# Mutations in a minibinder against a bacterial nucleotidyltransferase family protein

The target was a nucleotidyltransferase family protein from bacteria.

Target sequence: MLRALSAAGADFLLVGAYAMAAHGVPRATGDLDIWVRPARDNAARVLRALATFGAPLGDLTAADLATPGTVFQLGLAPRRIDILTAIDGVTFETAWRRRVRGHLDDVNVPVIGRTELLRNKRVLGRPKDLVDIGLLARRPARKKRPPRRPRSRR

Starting binder sequence: MKKMKLYKFEYEAYARKLNDGEEEYVELSEEEVVGYADNAPPNAKVYVYNDNGDTYYVEIRRRKLK

Here is the predicted structure of the unmutated complex.
Amino acid sequence: MLRALSAAGADFLLVGAYAMAAHGVPRATGDLDIWVRPARDNAARVLRALATFGAPLGDLTAADLATPGTVFQLGLAPRRIDILTAIDGVTFETAWRRRVRGHLDDVNVPVIGRTELLRNKRVLGRPKDLVDIGLLARRPARKKRPPRRPRSRR
Amino acid sequence: MKKMKLYKFEYEAYARKLNDGEEEYVELSEEEVVGYADNAPPNAKVYVYNDNGDTYYVEIRRRKLK
């Protein structure tokens, strides 16, 4: 899935359990949670990536993937794959600007930043999220960040 | 449509099993609603494809309680 998204040029962020691991808090393997930019051009890239991966799309459309609030869940062993167009408490553009580099399955992938991960978990506030907040607070913030765009870029 | 309270949230969920061109109402357990709504925003449309070939469409509404 991650290779297919990268090859299609889709903008995405790892969130959830794999984002916890990227910030130094390992989790038992769970769902692969992928947050995609809810925009028309990106939705088309995500659909191509899903098709290349061999996912059955059913009634899923580019318009759905361009709309915040759509979730596509693919239950494959050993893990479920979730494609999300929104999470609580954070906009995609804010999280994109503060993304960090992570590694999964020998692939470099963008990951939600520590601040945005904490914000999402504080808004959810379930017992498991409160545990995660505590564990993240005991870890130093990661110092690596994506390169900032120069002012003259368009 | 089923309402349930979990932690500081109230969930409303509607699920349909989609098999071979037919739609069938499905009653979800609390565990299933939480599983489908995990990481999802308050108003979510969830398209589910299970590895056993079952397909579901789930609408979830979540609101924060006091």

All structures and binding changes described here were computed predictions, not laboratory measurements.

## Phe9→Ala

Binder Phe9, on the second strand, rested against Leu124 in a target helix. Truncating it was predicted to be severely damaging, and the mutation was discarded. The variant could not be placed reliably on the target, suggesting that the ring supplied hydrophobic contact that a methyl group could not replace.

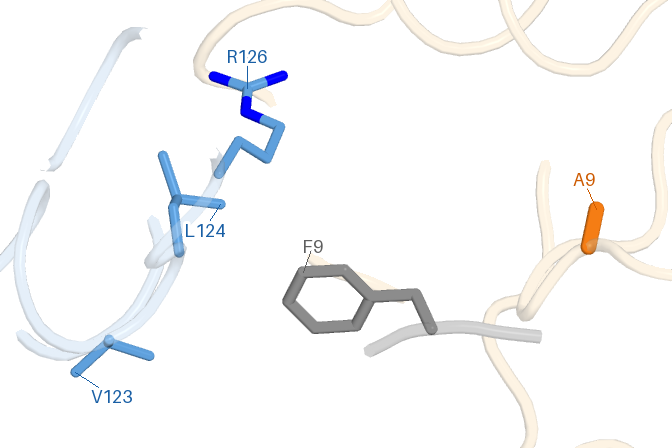
Phe9→Ala overlaid on the parent pose near target Val123, Leu124 and Arg126, with the old side chain gray, the new one orange and target residues blue. In every panel, a dashed line is a polar contact in that particular model; the text follows the consensus of the predictions, so the two can differ.

## Pro41→Ile + Tyr47→Gln

Binder Pro41 touched target Gly69 and Ala86 from a loop. Tyr47, on the binder's fourth strand, lay against target Leu60, Asp64 and Thr70 and paired its backbone with Val71 and Gln73. The variant was inferior by the score and was dropped. Its binding mode was uncertain; lost loop rigidity or lost aromatic packing may have been responsible.

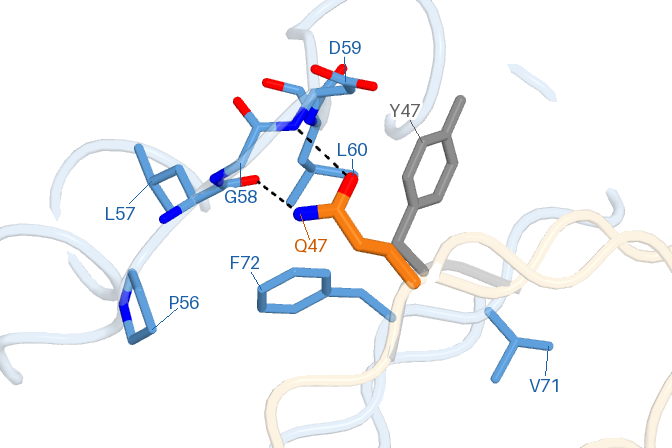
Tyr47→Gln near target Leu60, Val71 and Phe72.

## Lys8→Glu

Binder Lys8, in a loop, contacted target Gly125. The charge reversal was computed to be neutral, and the parent sequence was retained. Glu8 found no stable partner, and binder Tyr7 lost its contact with target Arg126, so both original contacts appeared dispensable.

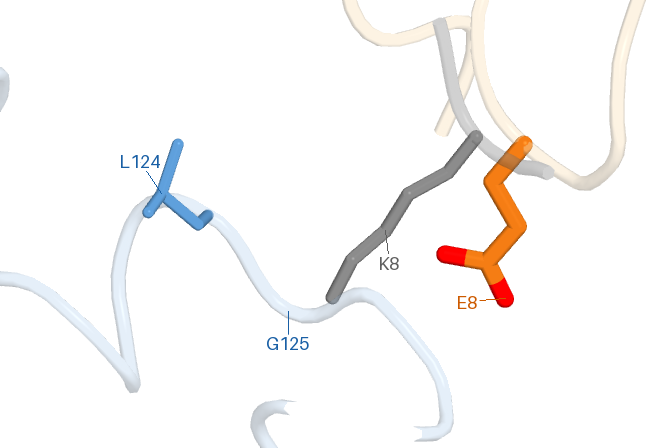
Lys8→Glu beside target Leu124 and Gly125.

## Tyr7→Asp + Tyr36→Thr + Asn39→Lys + Arg62→Phe

In the binder, Tyr7 leaned on target Arg126 and Pro127, the Tyr36 backbone hydrogen-bonded to target Gln73, Asn39 grazed the surface around target Asp33, and Arg62 formed a salt bridge with target Asp88. The modelled interface deteriorated sharply, and the set was rejected. No dependable complex emerged. Phenylalanine could not preserve the salt bridge, but the four effects were not separable.

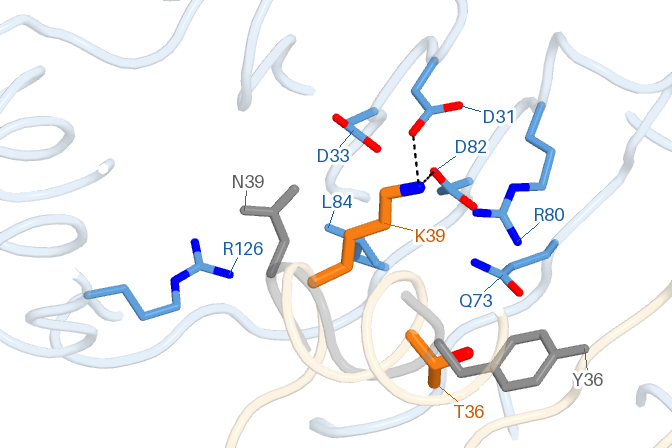
Asn39→Lys + Tyr36→Thr near target Asp33, Gln73 and Arg126.

## Tyr7→Ile + Lys8→Tyr + Tyr36→Gln + Asp38→Tyr

Binder Tyr7 and Lys8 met target residues Gly125 to Pro127. In the binder's helix, Tyr36 bonded to target Gln73, and Asp38 formed salt bridges with target Arg126 and Lys128. This combination was computed to be highly unfavorable and was not kept. Its placement was unresolved, with the missing negative charge at position 38 one plausible cause.

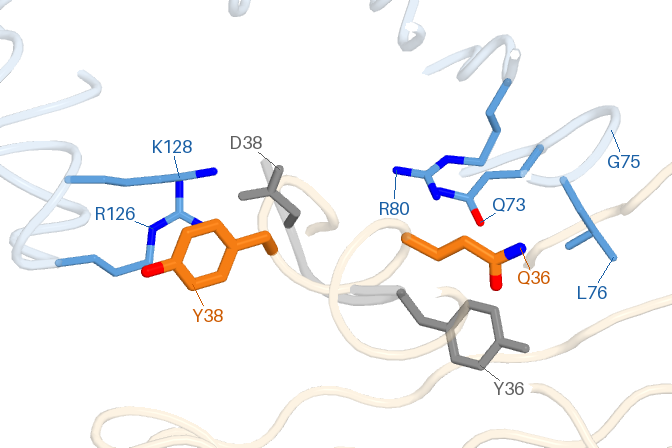
Asp38→Tyr + Tyr36→Gln near target Gln73, Arg126 and Lys128.

## Asn39→Glu + Tyr47→Leu

Binder Asn39 sat loosely by target Asp33 and Leu84, while Tyr47 covered target Leu60, Asp64 and Thr70. The pair was predicted to be damaging and was set aside. New contacts could not be assigned, although glutamate may have repelled target Asp33, and leucine may have fitted less well than a flat ring.

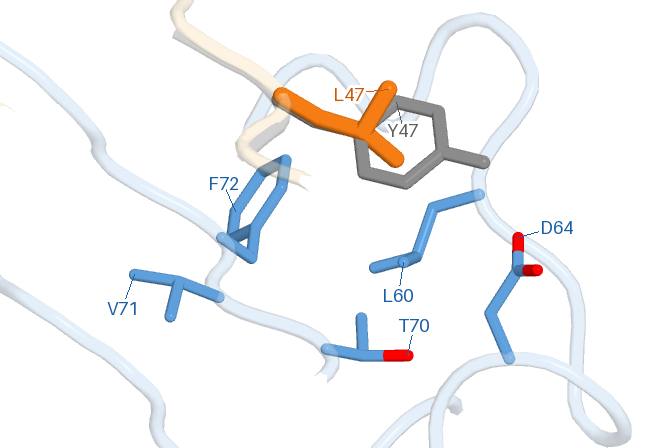
Tyr47→Leu near target Leu60, Asp64 and Thr70.

## Lys45→Glu + Val48→Ile

On the binder's fourth strand, Lys45 paired its backbone with target Gly69 and Val71, and Val48 touched target Gln73. By the score, the variant was far inferior, so the parent sequence stood. No reliable arrangement was found. The original contacts did not explain this, since both new residues could in principle maintain strand pairing.

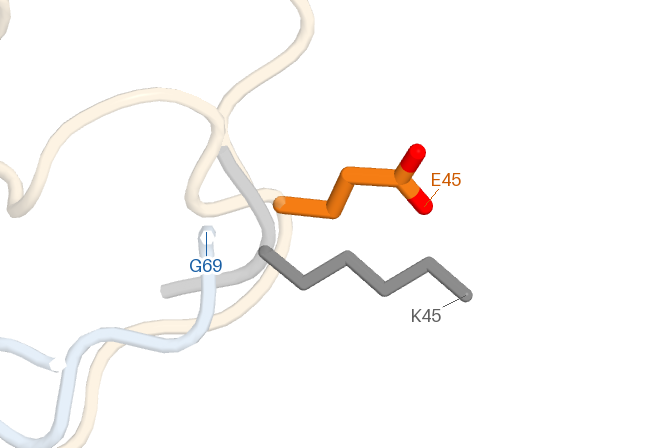
Lys45→Glu overlaid on the parent pose beside target Gly69.

## Lys8→Tyr + Phe9→Trp + Arg62→Ser + Lys64→Asn

Binder Lys8, Phe9 and Arg62 contacted target Gly125, Leu124 and Asp88, respectively, and Lys64 just reached target Val123. Together the mutations were computed to be strongly unfavorable, and none was adopted. The binder's position became uncertain, perhaps because tryptophan was too bulky or serine gave up the salt bridge.

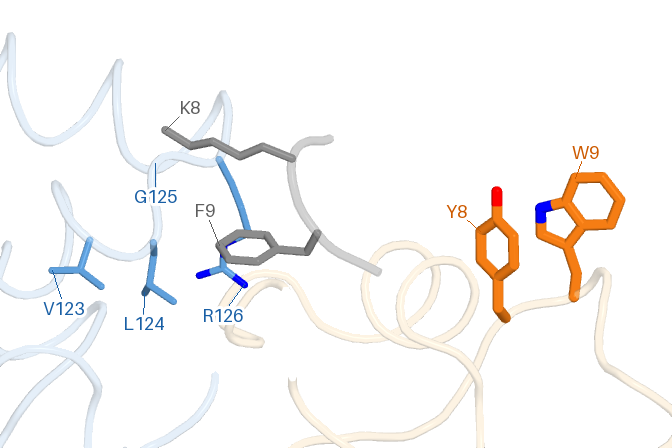
Lys8→Tyr + Phe9→Trp overlaid on the parent pose near target Val123 to Arg126.

## Thr55→Phe

Thr55, on the binder's fifth strand, had no persistent contact with the target. The modelled interface improved with phenylalanine, and this variant became the parent sequence. Phe55 settled against Gly58 in a target loop. The larger ring probably bridged a gap to backbone that glycine leaves exposed.

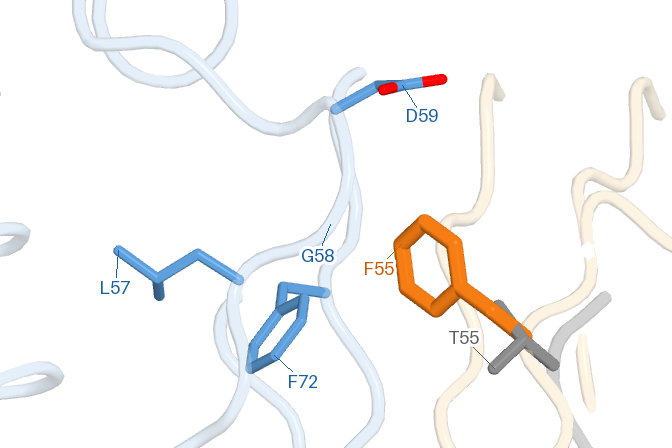
Thr55→Phe near target Leu57, Gly58, Asp59 and Phe72.

## Tyr36→Arg + Tyr49→Arg

Binder Tyr36 contacted target Gln73, while Tyr49 lay on target Pro56 and Leu74 and paired its backbone with Gln73 and Gly75. The double mutation was computed to be unfavorable and was abandoned. Arg49 kept the same partners, and Arg36 added a hydrogen bond to target Gln73 but approached target Arg80. Charge repulsion or poorer hydrophobic packing could have outweighed that bond.

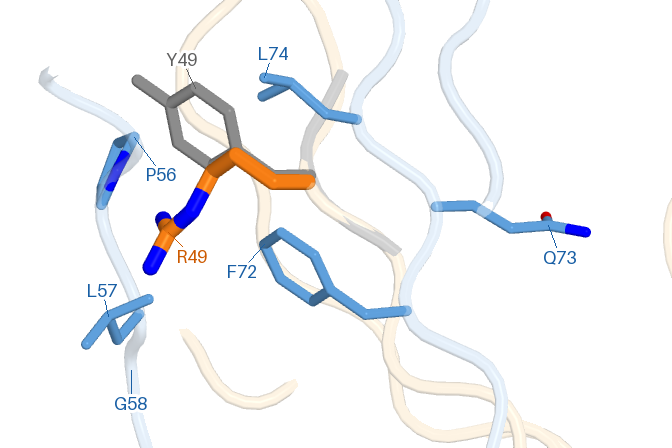
Tyr49→Arg near target Pro56, Gln73 and Leu74.

## Gly35→Lys + Asp38→Glu

In the binder's helix, the Gly35 backbone hydrogen-bonded to target Arg80, and Asp38 paired with target Arg126 and Lys128. The mutations were predicted to be advantageous together and were carried forward. Lys35 preserved the backbone bond, and Glu38 formed salt bridges with target Arg80 and Lys128 despite lying near Asp31. Binder Tyr47 also gained contact with target Asp59 and a hydrogen bond to Asp64. Glutamate's reach may have helped, as may replacing a flexible glycine in a helix.

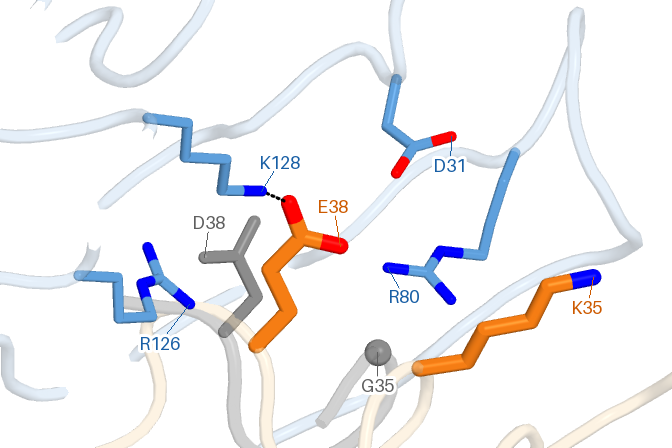
Gly35→Lys + Asp38→Glu near target Asp31, Arg80, Arg126 and Lys128.

## Asn39→Leu

Binder Asn39 made only glancing contact with target Asp33, Leu84, Ala86 and Arg126. With leucine the modelled interface deteriorated, so asparagine stayed. Leu39 pressed against target Asp33, while binder Lys35 and Tyr36 lost their backbone hydrogen bonds to the target and Phe55 lost contact with target Pro56. A nonpolar group beside a carboxylate probably fitted poorly and shifted the adjoining helix.

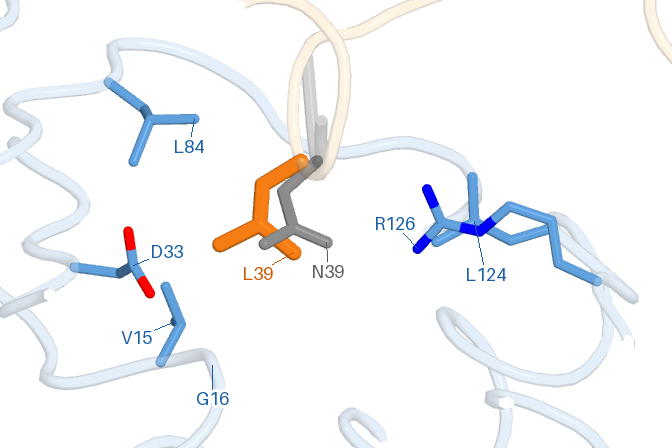
Asn39→Leu near target Asp33, Leu84 and Arg126.

## Tyr47→His

Binder Tyr47 now touched target Asp59, Leu60, Thr70 and Phe72 and hydrogen-bonded to Asp64. The histidine variant was superior by the score and replaced the parent sequence. His47 retained the strand pairing and the packing against target Asp59, Leu60 and Phe72, but its side chain hydrogen-bonded to Asp59 instead. A compact polar ring apparently suited this partly acidic, partly hydrophobic surface.

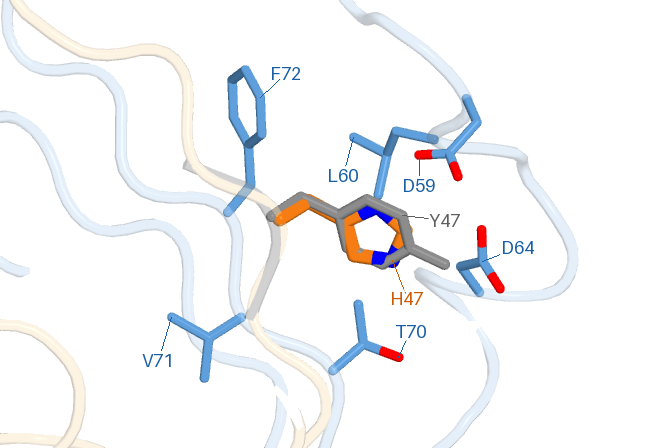
Tyr47→His near target Asp59, Leu60, Asp64 and Phe72.

## Lys8→Met + Leu18→Ala + Glu38→Asp + Val46→Ile

Binder Lys8 touched target Gly125, Leu18 brushed target Asp59, Glu38 engaged target Arg126 and Lys128, and Val46 rested on target Val71 and Gln73. The set was predicted to be tolerated without benefit and was not adopted. Asp38 formed salt bridges with both basic residues, the other mutated positions kept their partners, and binder Tyr7 lost contact with target Arg126. The largely conserved contacts probably accounted for the result.

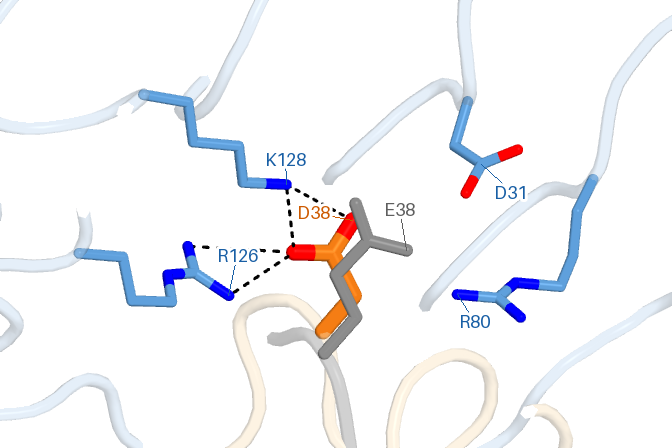
Glu38→Asp near target Asp31, Arg80, Arg126 and Lys128.

## Lys64→Arg

Lys64, on the binder's fifth strand, scarcely reached target Val123. The variant was about level by the score, leaving the parent sequence in place. Arg64 hydrogen-bonded to the backbone of target Val123, but competition from water may have limited that bond's value.

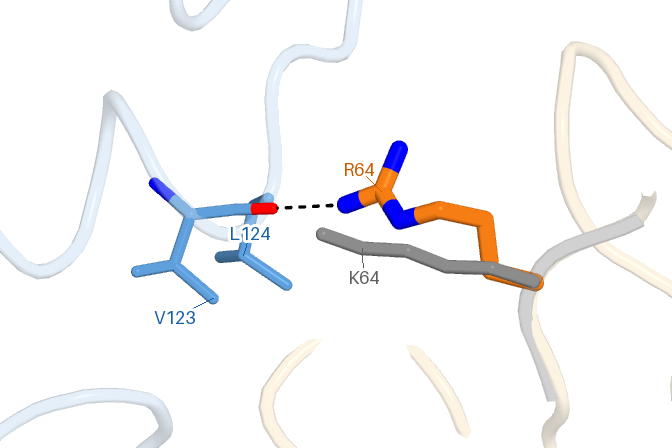
Lys64→Arg beside target Val123 and Leu124.

## Tyr7→Asp + Glu23→Leu + Val46→Ile + Lys64→Arg

Binder Tyr7 lay against target Arg126 and Pro127, Glu23 had no regular target partner, Val46 touched target Val71 and Gln73, and Lys64 skimmed target Val123. The combination was computed to be favorable, and all four mutations were retained. Asp7 still touched target Pro127, Leu23 remained unengaged, Ile46 kept valine's partners, and Arg64 bonded to the target Val123 backbone. Binder Tyr57 replaced His47 in hydrogen-bonding to target Asp59, and binder Asp51 gained packing against target Gly75. A small overall shift may have helped, but no single mutation could be credited.

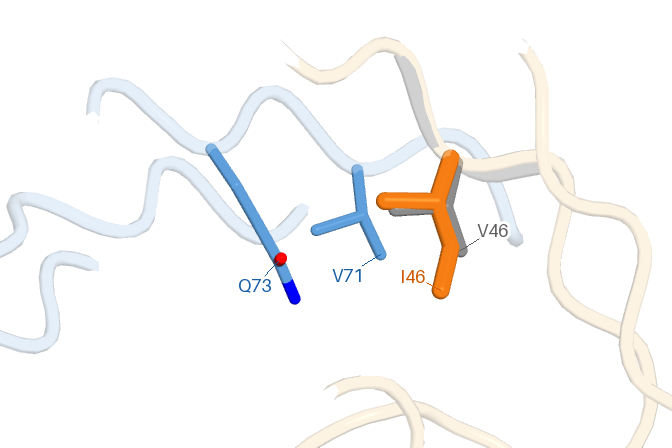
Val46→Ile beside target Val71 and Gln73.

## Phe9→Tyr

Binder Phe9 still rested on target Leu124. Adding a hydroxyl was predicted to be tolerated but brought no clear gain, so phenylalanine remained. Tyr9 lay against target Leu124 and Arg126 and hydrogen-bonded to the backbones of Val123 and Leu124. Together with the alanine result, this suggested that the ring mattered more than extra polar bonds.

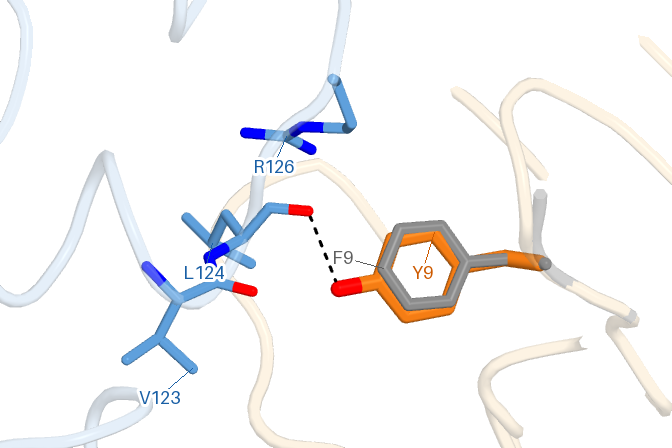
Phe9→Tyr near target Val123, Leu124 and Arg126.

## The resulting design and the target's preferences

The best design carried Tyr7→Asp + Glu23→Leu + Gly35→Lys + Asp38→Glu + Val46→Ile + Tyr47→His + Thr55→Phe + Lys64→Arg. It was far superior to the starting binder by the score, and its interface was predicted with confidence.

Final binder sequence: MKKMKLDKFEYEAYARKLNDGELEYVELSEEEVVKYAENAPPNAKIHVYNDNGDFYYVEIRRRRLK

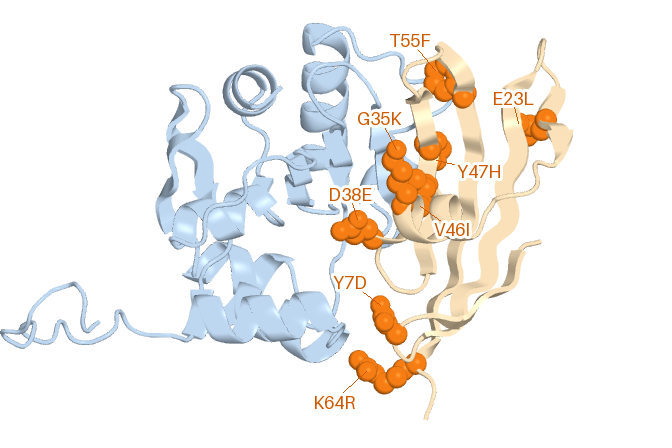
The final complex, with the target pale blue, the binder pale orange and side chains that differ from the start shown as orange spheres.

The predictions favored a binder whose residues 45, 47, 49 and 51 paired through their backbones with the target from Gly69 to Gly75. Around this pairing, they favored histidine at 47 against target Leu60 and phenylalanine at 55 against the target's Pro56 to Gly58 loop. Elsewhere, they called for phenylalanine or tyrosine at 9 against target Leu124. Single mutations supported these three side-chain choices, as well as asparagine over leucine at 39, beside target Asp33.

Less direct evidence, from combined mutations, favored an acidic residue at binder position 38 facing target Lys128, arginine at 62 facing target Asp88, and tyrosine at 49 against target Pro56 and Leu74. Valine and isoleucine were both accommodated at 46, and binder positions 7 and 8 appeared permissive.

The predictions argued against removing the ring at binder position 9 and, more tentatively, against placing arginine at 36 near target Arg80 or combining Lys45→Glu + Val48→Ile in the binder's pairing strand. Added hydrogen bonds near target Val123 were not enough on their own to improve predicted binding.